# Substitutions in a minibinder against oxidoreductase subunit E

The target was NAD(P)H-dependent oxidoreductase subunit E from Pseudomonadota, possibly a single domain of that protein.

Target sequence: VQPFEHPGLGRKRAKATPKGRQVETSALREIEALIGDRPRRRDLLIEHLHLIQDHYHQIAAAHLAALADLMNLSFAEVFETASFYAH

The binder was a helical minibinder of 74 residues.

Starting sequence: QSLRDRNIEGVIVEMLEMLYEEILEEDLSDSLVEFIFRQYKRYKRLAKREEYRRIIQEYIDGTREILEERERRR

Backbone model:
């Protein structure tokens, strides 16, 4: 009875905020300010990661989560791209 | 770089938790889940604190089960 499988079914697209966790407001504001008026299109994901890395000299988890939220992408997708870019 | 390991280690575990929640809740592609699985194993090798190593191992075990289930459905 206690073991329960977490169903992930029924979702049409990646969730911006995981259940039970919120994107940090400070991280959201920081990335929002950094991106400014730049388009938030998926094809610019690498450009936005460049901005974060150039400004902060690292890519923090909170900033990745904030970027994913702002671009309406899954965190996993942003994480994968960031991992390839940081190579 | 060793002094930053504690700060970095906690940040990495937070990322791994967010990834695991998405694996459970979203229908991520098989290749993306496999990529994340490899990252969990990589980060477990890098983690120094036993608390974090145990947490990452749980993600490894759970992700392995998910991948095996997906393969059975194929």
């Amino acid at each position: 009875v206690q073991p329960f499988e977490h169903p992930g079914l029924g979702r049409k697209r990646a969730k911006a905020t995981p259940k039970g966790r919120q994107v940090e407001t400070s991280a959201l504001r920081e990335i929002e300010a950094l991106i400014g008026d730049r388009p938030r299109r998926r094809d610019l994901l690498i450009e936005h990661l460049h901005l974060i890395q150039d400004h902060y000299h690292q890519i923090a988890a909170a900033h990745l989560a904030a970027l994913a939220d702002l671009m309406n992408l899954s965190f996993a997708e942003v994480f994968e791209t960031a991992s390839f870019y940081a190579h | 770089q060793s002094l930053r390991d504690r700060n970095i280690e906690g940040v990495i575990v937070e990322m791994l938790e967010m990834l695991y929640e998405e694996i459970l809740e979203e229908d991520l592609s098989d290749s993306l889940v496999e990529f994340i699985f490899r990252q969990y194993k990589r980060y477990k090798r890098l983690a120094k604190r036993e608390e974090y190593r145990r947490i990452i191992q749980e993600y490894i075990d759970g992700t392995r089960e998910i991948l095996e289930e997906r393969e059975r459905r194929r």

The site on the target included the loop residues Ile59, Ala60 and Ser74, along with helical surfaces bearing Ala61, Leu64, Phe75, Ala76 and Phe79. Charged residues such as Lys15, Glu24, Glu77 and Glu80 also lay there.

All structures were computer models, and all binding effects were predicted from them rather than measured. Each trial altered the best design so far, called the reference, and was compared with it. The first reference was the starting design, which could not be placed reliably on the target.

## Trial 1: Gln39→Thr

Judged against the reference, the Gln39→Thr variant's predicted hold on the target was neither firmer nor looser. The substitution put a shorter, branched polar side chain in binder helix 2. Neither design had a dependable pose from which to read contacts, and Gln39 stayed.

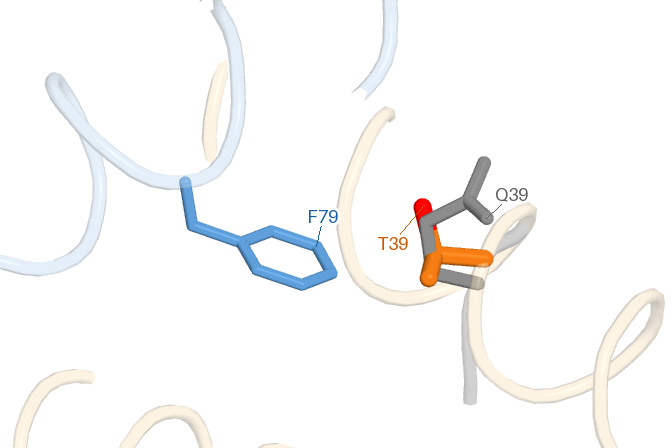
Gln39→Thr beside target Phe79, with the old side chain in gray, the new one in orange and the target in blue. These views use one predicted model apiece and draw its polar contacts as dashes; only those that persist from model to model count as bonds in the text.

## Trial 2: Glu69→Gln

Put simply, Glu69→Gln was predicted to leave the binder sticking about as tightly as before. Removing a negative charge from binder helix 3, with little change in shape, left the placement uncertain. The substitution was not kept.

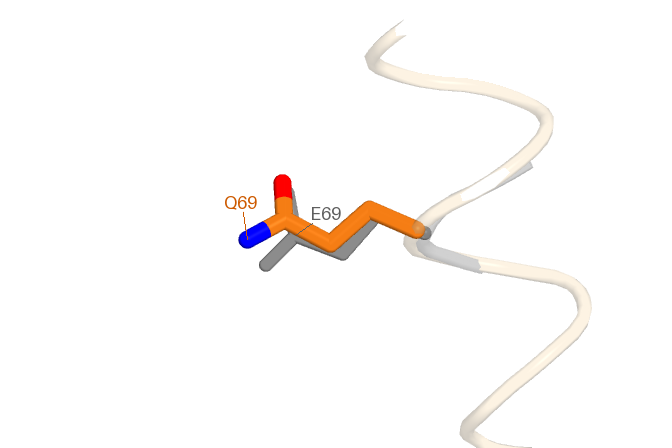
Glu69→Gln, with the old binder laid onto the new pose and no target residue near enough to draw.

## Trial 3: Glu21→Phe and Leu28→Asn

With Glu21→Phe and Leu28→Asn in place, the binder was predicted to underperform the reference. An acid in its first helix became aromatic, while a hydrophobic loop residue became polar. No trustworthy contacts explained the loss or separated the two effects, and both substitutions were dropped.

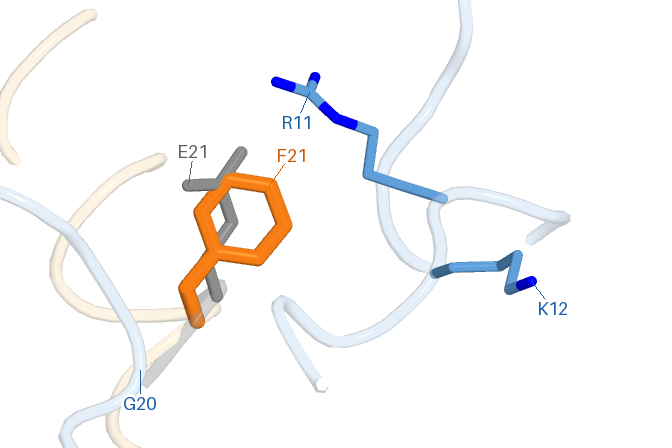
Glu21→Phe with target Arg11, Lys12 and Gly20, the old binder overlaid on the new pose.

## Trial 4: Leu19→Ala

In the Leu19→Ala variant, predicted recognition of the target was poorer than in the reference. Alanine stripped most of a hydrophobic side chain from binder helix 1. That may have cost useful packing, although neither pose was secure enough to show it. Leu19 was retained.

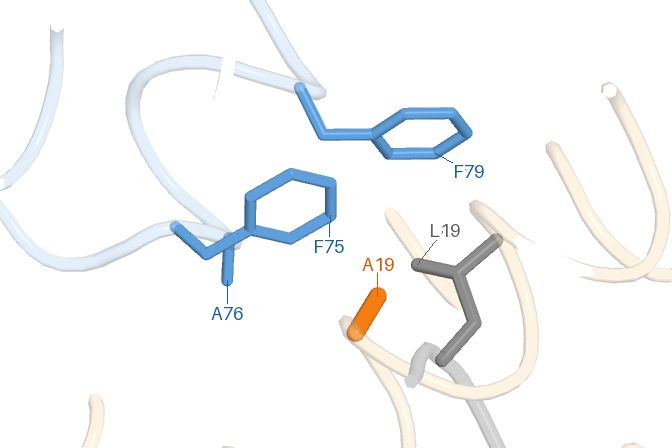
Leu19→Ala with target Phe75, Ala76 and Phe79.

## Trial 5: Val11→Leu and Met18→Tyr

Compared with the reference, the variant carrying Val11→Leu and Met18→Tyr had much the same computed hold. A larger aliphatic side chain and an aromatic ring added bulk to binder helix 1 without establishing a clear binding mode. Neither was carried forward.

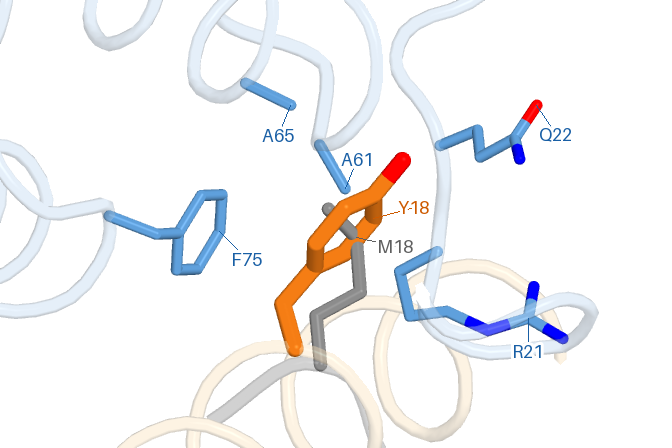
Met18→Tyr with target Arg21, Gln22, Ala61, Ala65 and Phe75, the old binder overlaid on the new pose.

## Trial 6: Gln39→Lys and Glu69→Lys

Together, Gln39→Lys and Glu69→Lys were predicted to leave the binder sticking much as before. The lysines made binder helices 2 and 3 more positive, but the docking remained unresolved and the reference stood.

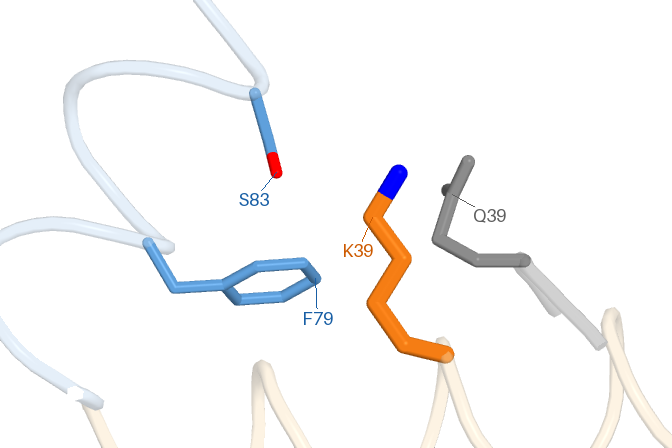
Gln39→Lys with target Phe79 and Ser83.

## Trial 7: Leu24→Asn and Leu32→Lys

With Leu24→Asn and Leu32→Lys in place, the binder fell short of the reference in the predictions. Its first and second helices each lost a leucine to a polar or charged residue. Reduced hydrophobic packing was a plausible cause, but no reliable pose supported that inference. Both leucines stayed.

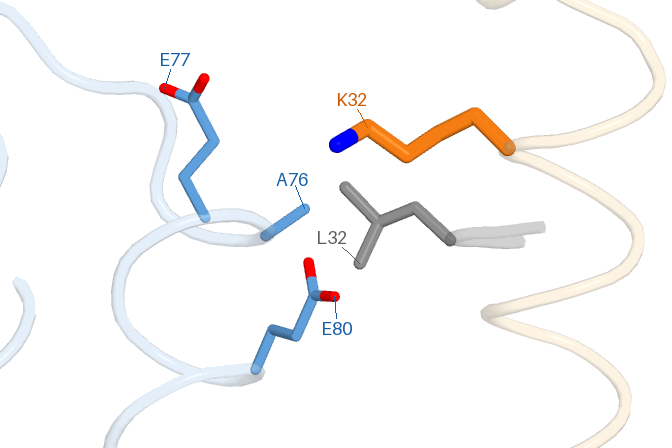
Leu32→Lys with target Ala76, Glu77 and Glu80.

## Trial 8: Glu25→Lys

In the Glu25→Lys variant, modelled recognition was poorer than in the reference. The substitution reversed a charge on binder helix 1, which could be unfavorable near basic target residues. With both placements uncertain, no particular repulsion could be blamed. Glu25 was retained.

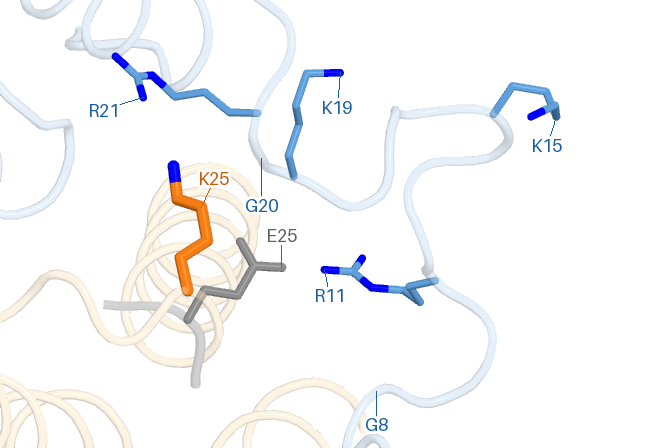
Glu25→Lys with target Arg11, Lys15, Lys19 and Arg21 among the residues drawn.

## Trial 9: Glu22→Arg

Judged against the reference, the Glu22→Arg variant's predicted hold was looser. A negative hydrogen-bond acceptor on binder helix 1 became a longer, positive donor. There were no dependable contacts to explain the result, and the starting design remained the reference.

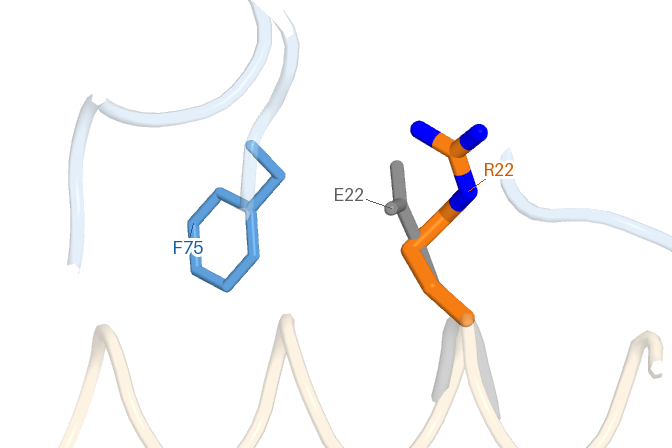
Glu22→Arg with target Phe75, the old binder overlaid on the new pose.

## Trial 10: Val11→Asn

Put simply, Val11→Asn was predicted to make the binder stick far more tightly. Where the valine design had lacked a settled position, this variant docked in a defined way. Asn11, on binder helix 1, hydrogen-bonded to the backbone of target Ile59 and Ala61 and rested against Ala60.

Valine's side chain cannot form hydrogen bonds, whereas asparagine's amide can both donate and accept them. Because such bonds are directional, pairing with exposed target backbone probably helped fix the helix in place. This variant became the reference.

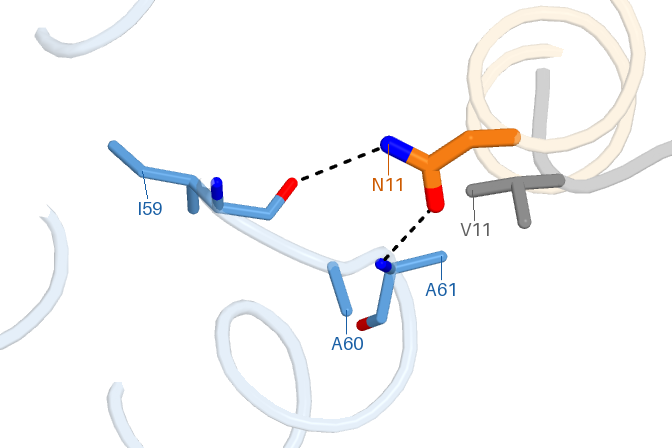
Val11→Asn with target Ile59, Ala60 and Ala61.

## Trial 11: Leu32→His

With Leu32→His in place, the binder was predicted to underperform the new reference. Leu32, on binder helix 2, had nestled against target Ala76 and Glu80. Histidine only grazed Glu80, and the pose moved. Its flat, polar ring seemed a poor replacement for leucine against the alanine's methyl group, a reading consistent with the earlier loss in the pair containing Lys32. Leucine stayed.

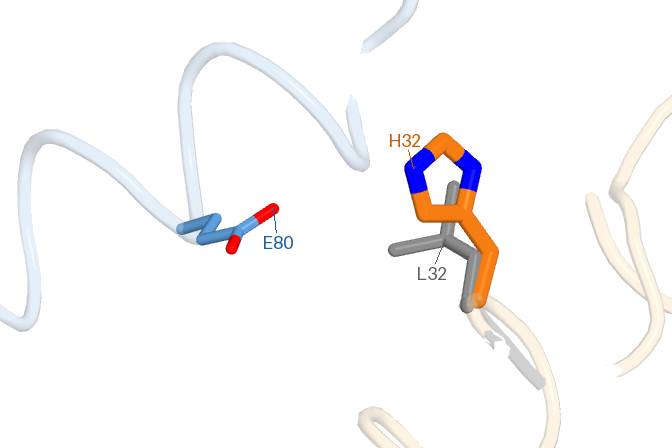
Leu32→His with target Glu80, the old binder overlaid on the new pose.

## Trial 12: Asn11→Ala

In the Asn11→Ala variant, computed recognition was far poorer than in the reference. Alanine lacked the amide that had bonded to the backbone of target Ile59 and Ala61, and the binder lost its defined pose. Valine, leucine and alanine at this position had all appeared in poorly placed designs. The earlier gain therefore probably came from asparagine's hydrogen bonds rather than from merely removing valine. Asn11 was kept.

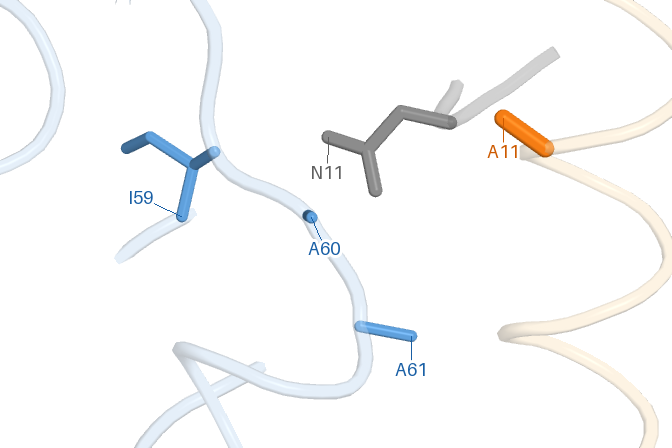
Asn11→Ala with target Ile59, Ala60 and Ala61.

## Trial 13: Glu22→Pro and Glu26→Ile

Relative to the reference, the variant with Glu22→Pro and Glu26→Ile had a far looser predicted hold. Binder Glu22 had lain against target Ser74 and Phe75 and hydrogen-bonded to the backbone of Phe75 and Ala76. Glu26, in a binder loop, had only brushed target Lys15. The variant could no longer be positioned with confidence.

Backbone NH groups at the start of a helix, where target Phe75 and Ala76 sat, are natural partners for a carboxylate. Proline could not supply one and might also have distorted binder helix 1. It was the likelier cause, although the paired trial did not isolate it. Both substitutions were discarded.

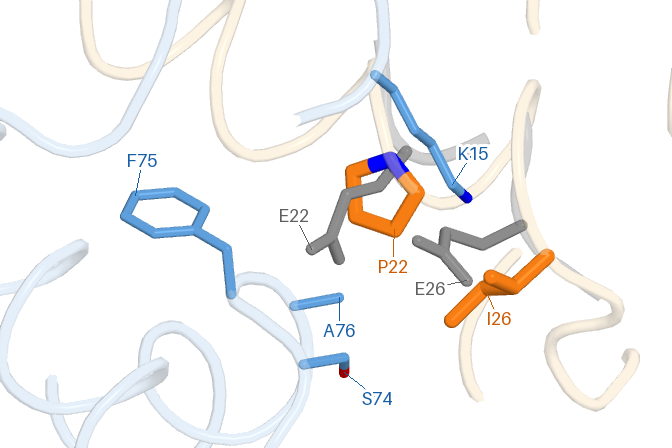
Glu22→Pro and Glu26→Ile with target Lys15, Ser74, Phe75 and Ala76, the variant overlaid on the earlier design's pose.

## Trial 14: Met15→Thr

Met15→Thr was predicted to make the binder stick much less tightly. From binder helix 1, methionine had reached across target Ala61, Leu64, Phe75 and Phe79, whereas threonine met only the phenylalanines. The pose shifted, and binder Asn11 lost its hydrogen bond to target Ile59.

Binder Phe35 gained contacts with target Ser83 and Phe84, but these evidently did not compensate. Methionine's long, flexible side chain appeared both to fill a hydrophobic patch and to support the alignment of a neighboring polar contact. Met15 stayed.

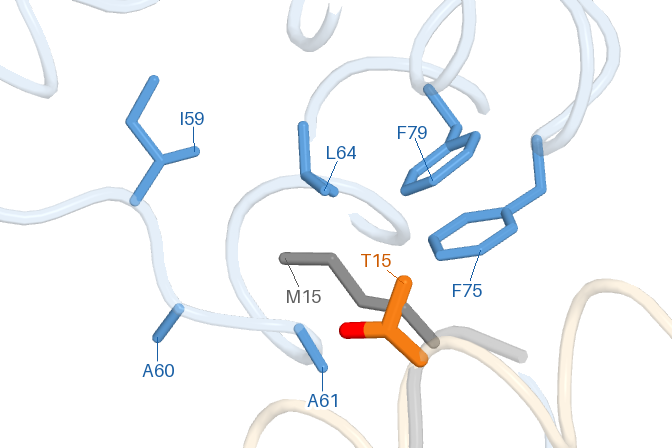
Met15→Thr with target Ile59, Ala60, Ala61, Leu64, Phe75 and Phe79.

## Trial 15: Glu22→Asp and Leu28→Glu

With Glu22→Asp and Leu28→Glu in place, the binder fell far below the reference in the predictions. In a shifted pose, Asp22 kept the backbone hydrogen bonds to target Phe75 and Ala76 and added a salt bridge to target Arg21, which binder Met18 now also touched. Binder Leu28 had rested on target Ala76. Its replacement hydrogen-bonded to target Ser74 but brought a negative charge close to Glu77.

Repulsion, lost hydrophobic contact or aspartate's shorter reach could each have outweighed the new polar interactions. Their effects could not be separated, and neither substitution was kept.

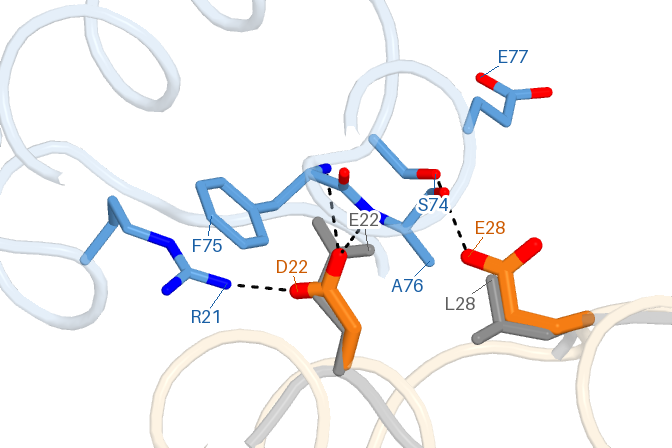
Glu22→Asp and Leu28→Glu with target Arg21, Ser74, Phe75, Ala76 and Glu77, the old binder overlaid on the new pose.

## Trial 16: Met18→Ile and Lys44→Arg

In the variant with Met18→Ile and Lys44→Arg, predicted recognition was improved over the reference. Met18, on binder helix 1, had contacted target Ala61, Ala65 and Phe75, while isoleucine met only Phe75 in an altered pose. At position 44 in binder helix 2, neither lysine nor arginine engaged the target consistently. The contacts did not explain the gain, and neither substitution could be credited alone. Both were carried forward.

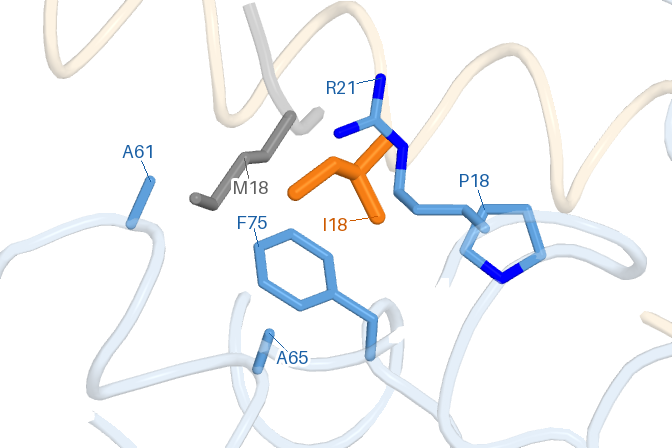
Met18→Ile with target Pro18, Arg21, Ala61, Ala65 and Phe75.

## The design with Val11→Asn, Met18→Ile and Lys44→Arg

The best design overall combined these three substitutions. It had a confidently modelled interface and was predicted to bind far better than the starting design.

Final sequence: QSLRDRNIEGNIVEMLEILYEEILEEDLSDSLVEFIFRQYKRYRRLAKREEYRRIIQEYIDGTREILEERERRR

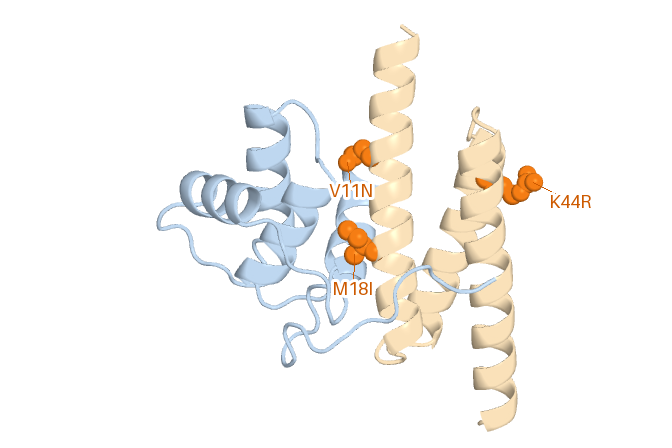
The whole final complex, with the target pale blue, the binder pale orange and the side chains that differ from the start as orange spheres.

## What this target wants from a binder

The predictions favored hydrophobic packing flanked by hydrogen bonds to the target's backbone. At one end, binder position 11 called for asparagine, whose amide paired with target Ile59 and Ala61. At the other, position 22 favored glutamate against the backbone of target Phe75 and Ala76. Designs with arginine, proline or aspartate there all fared worse, though only arginine was tested alone.

Between those anchors, the models favored a long nonpolar side chain at binder position 15, where methionine spanned target Ala61, Leu64, Phe75 and Phe79. Binder Ile18 and Leu19 also covered target Phe75, Leu28 and Leu32 met target Ala76, and Phe35, which was never varied, lay against target Phe79 and Glu80. Changes at binder positions 39 and 69 made little difference, but were tried only while the pose was uncertain.

The predictions argued against removing the amide at binder position 11, shortening the side chains at 15 or 19, or putting a polar residue at 32. Lysine at 25 was also disfavored. More tentatively, because the evidence came from paired substitutions, they discouraged proline at 22 and polar residues at 28, particularly an acid close to target Glu77.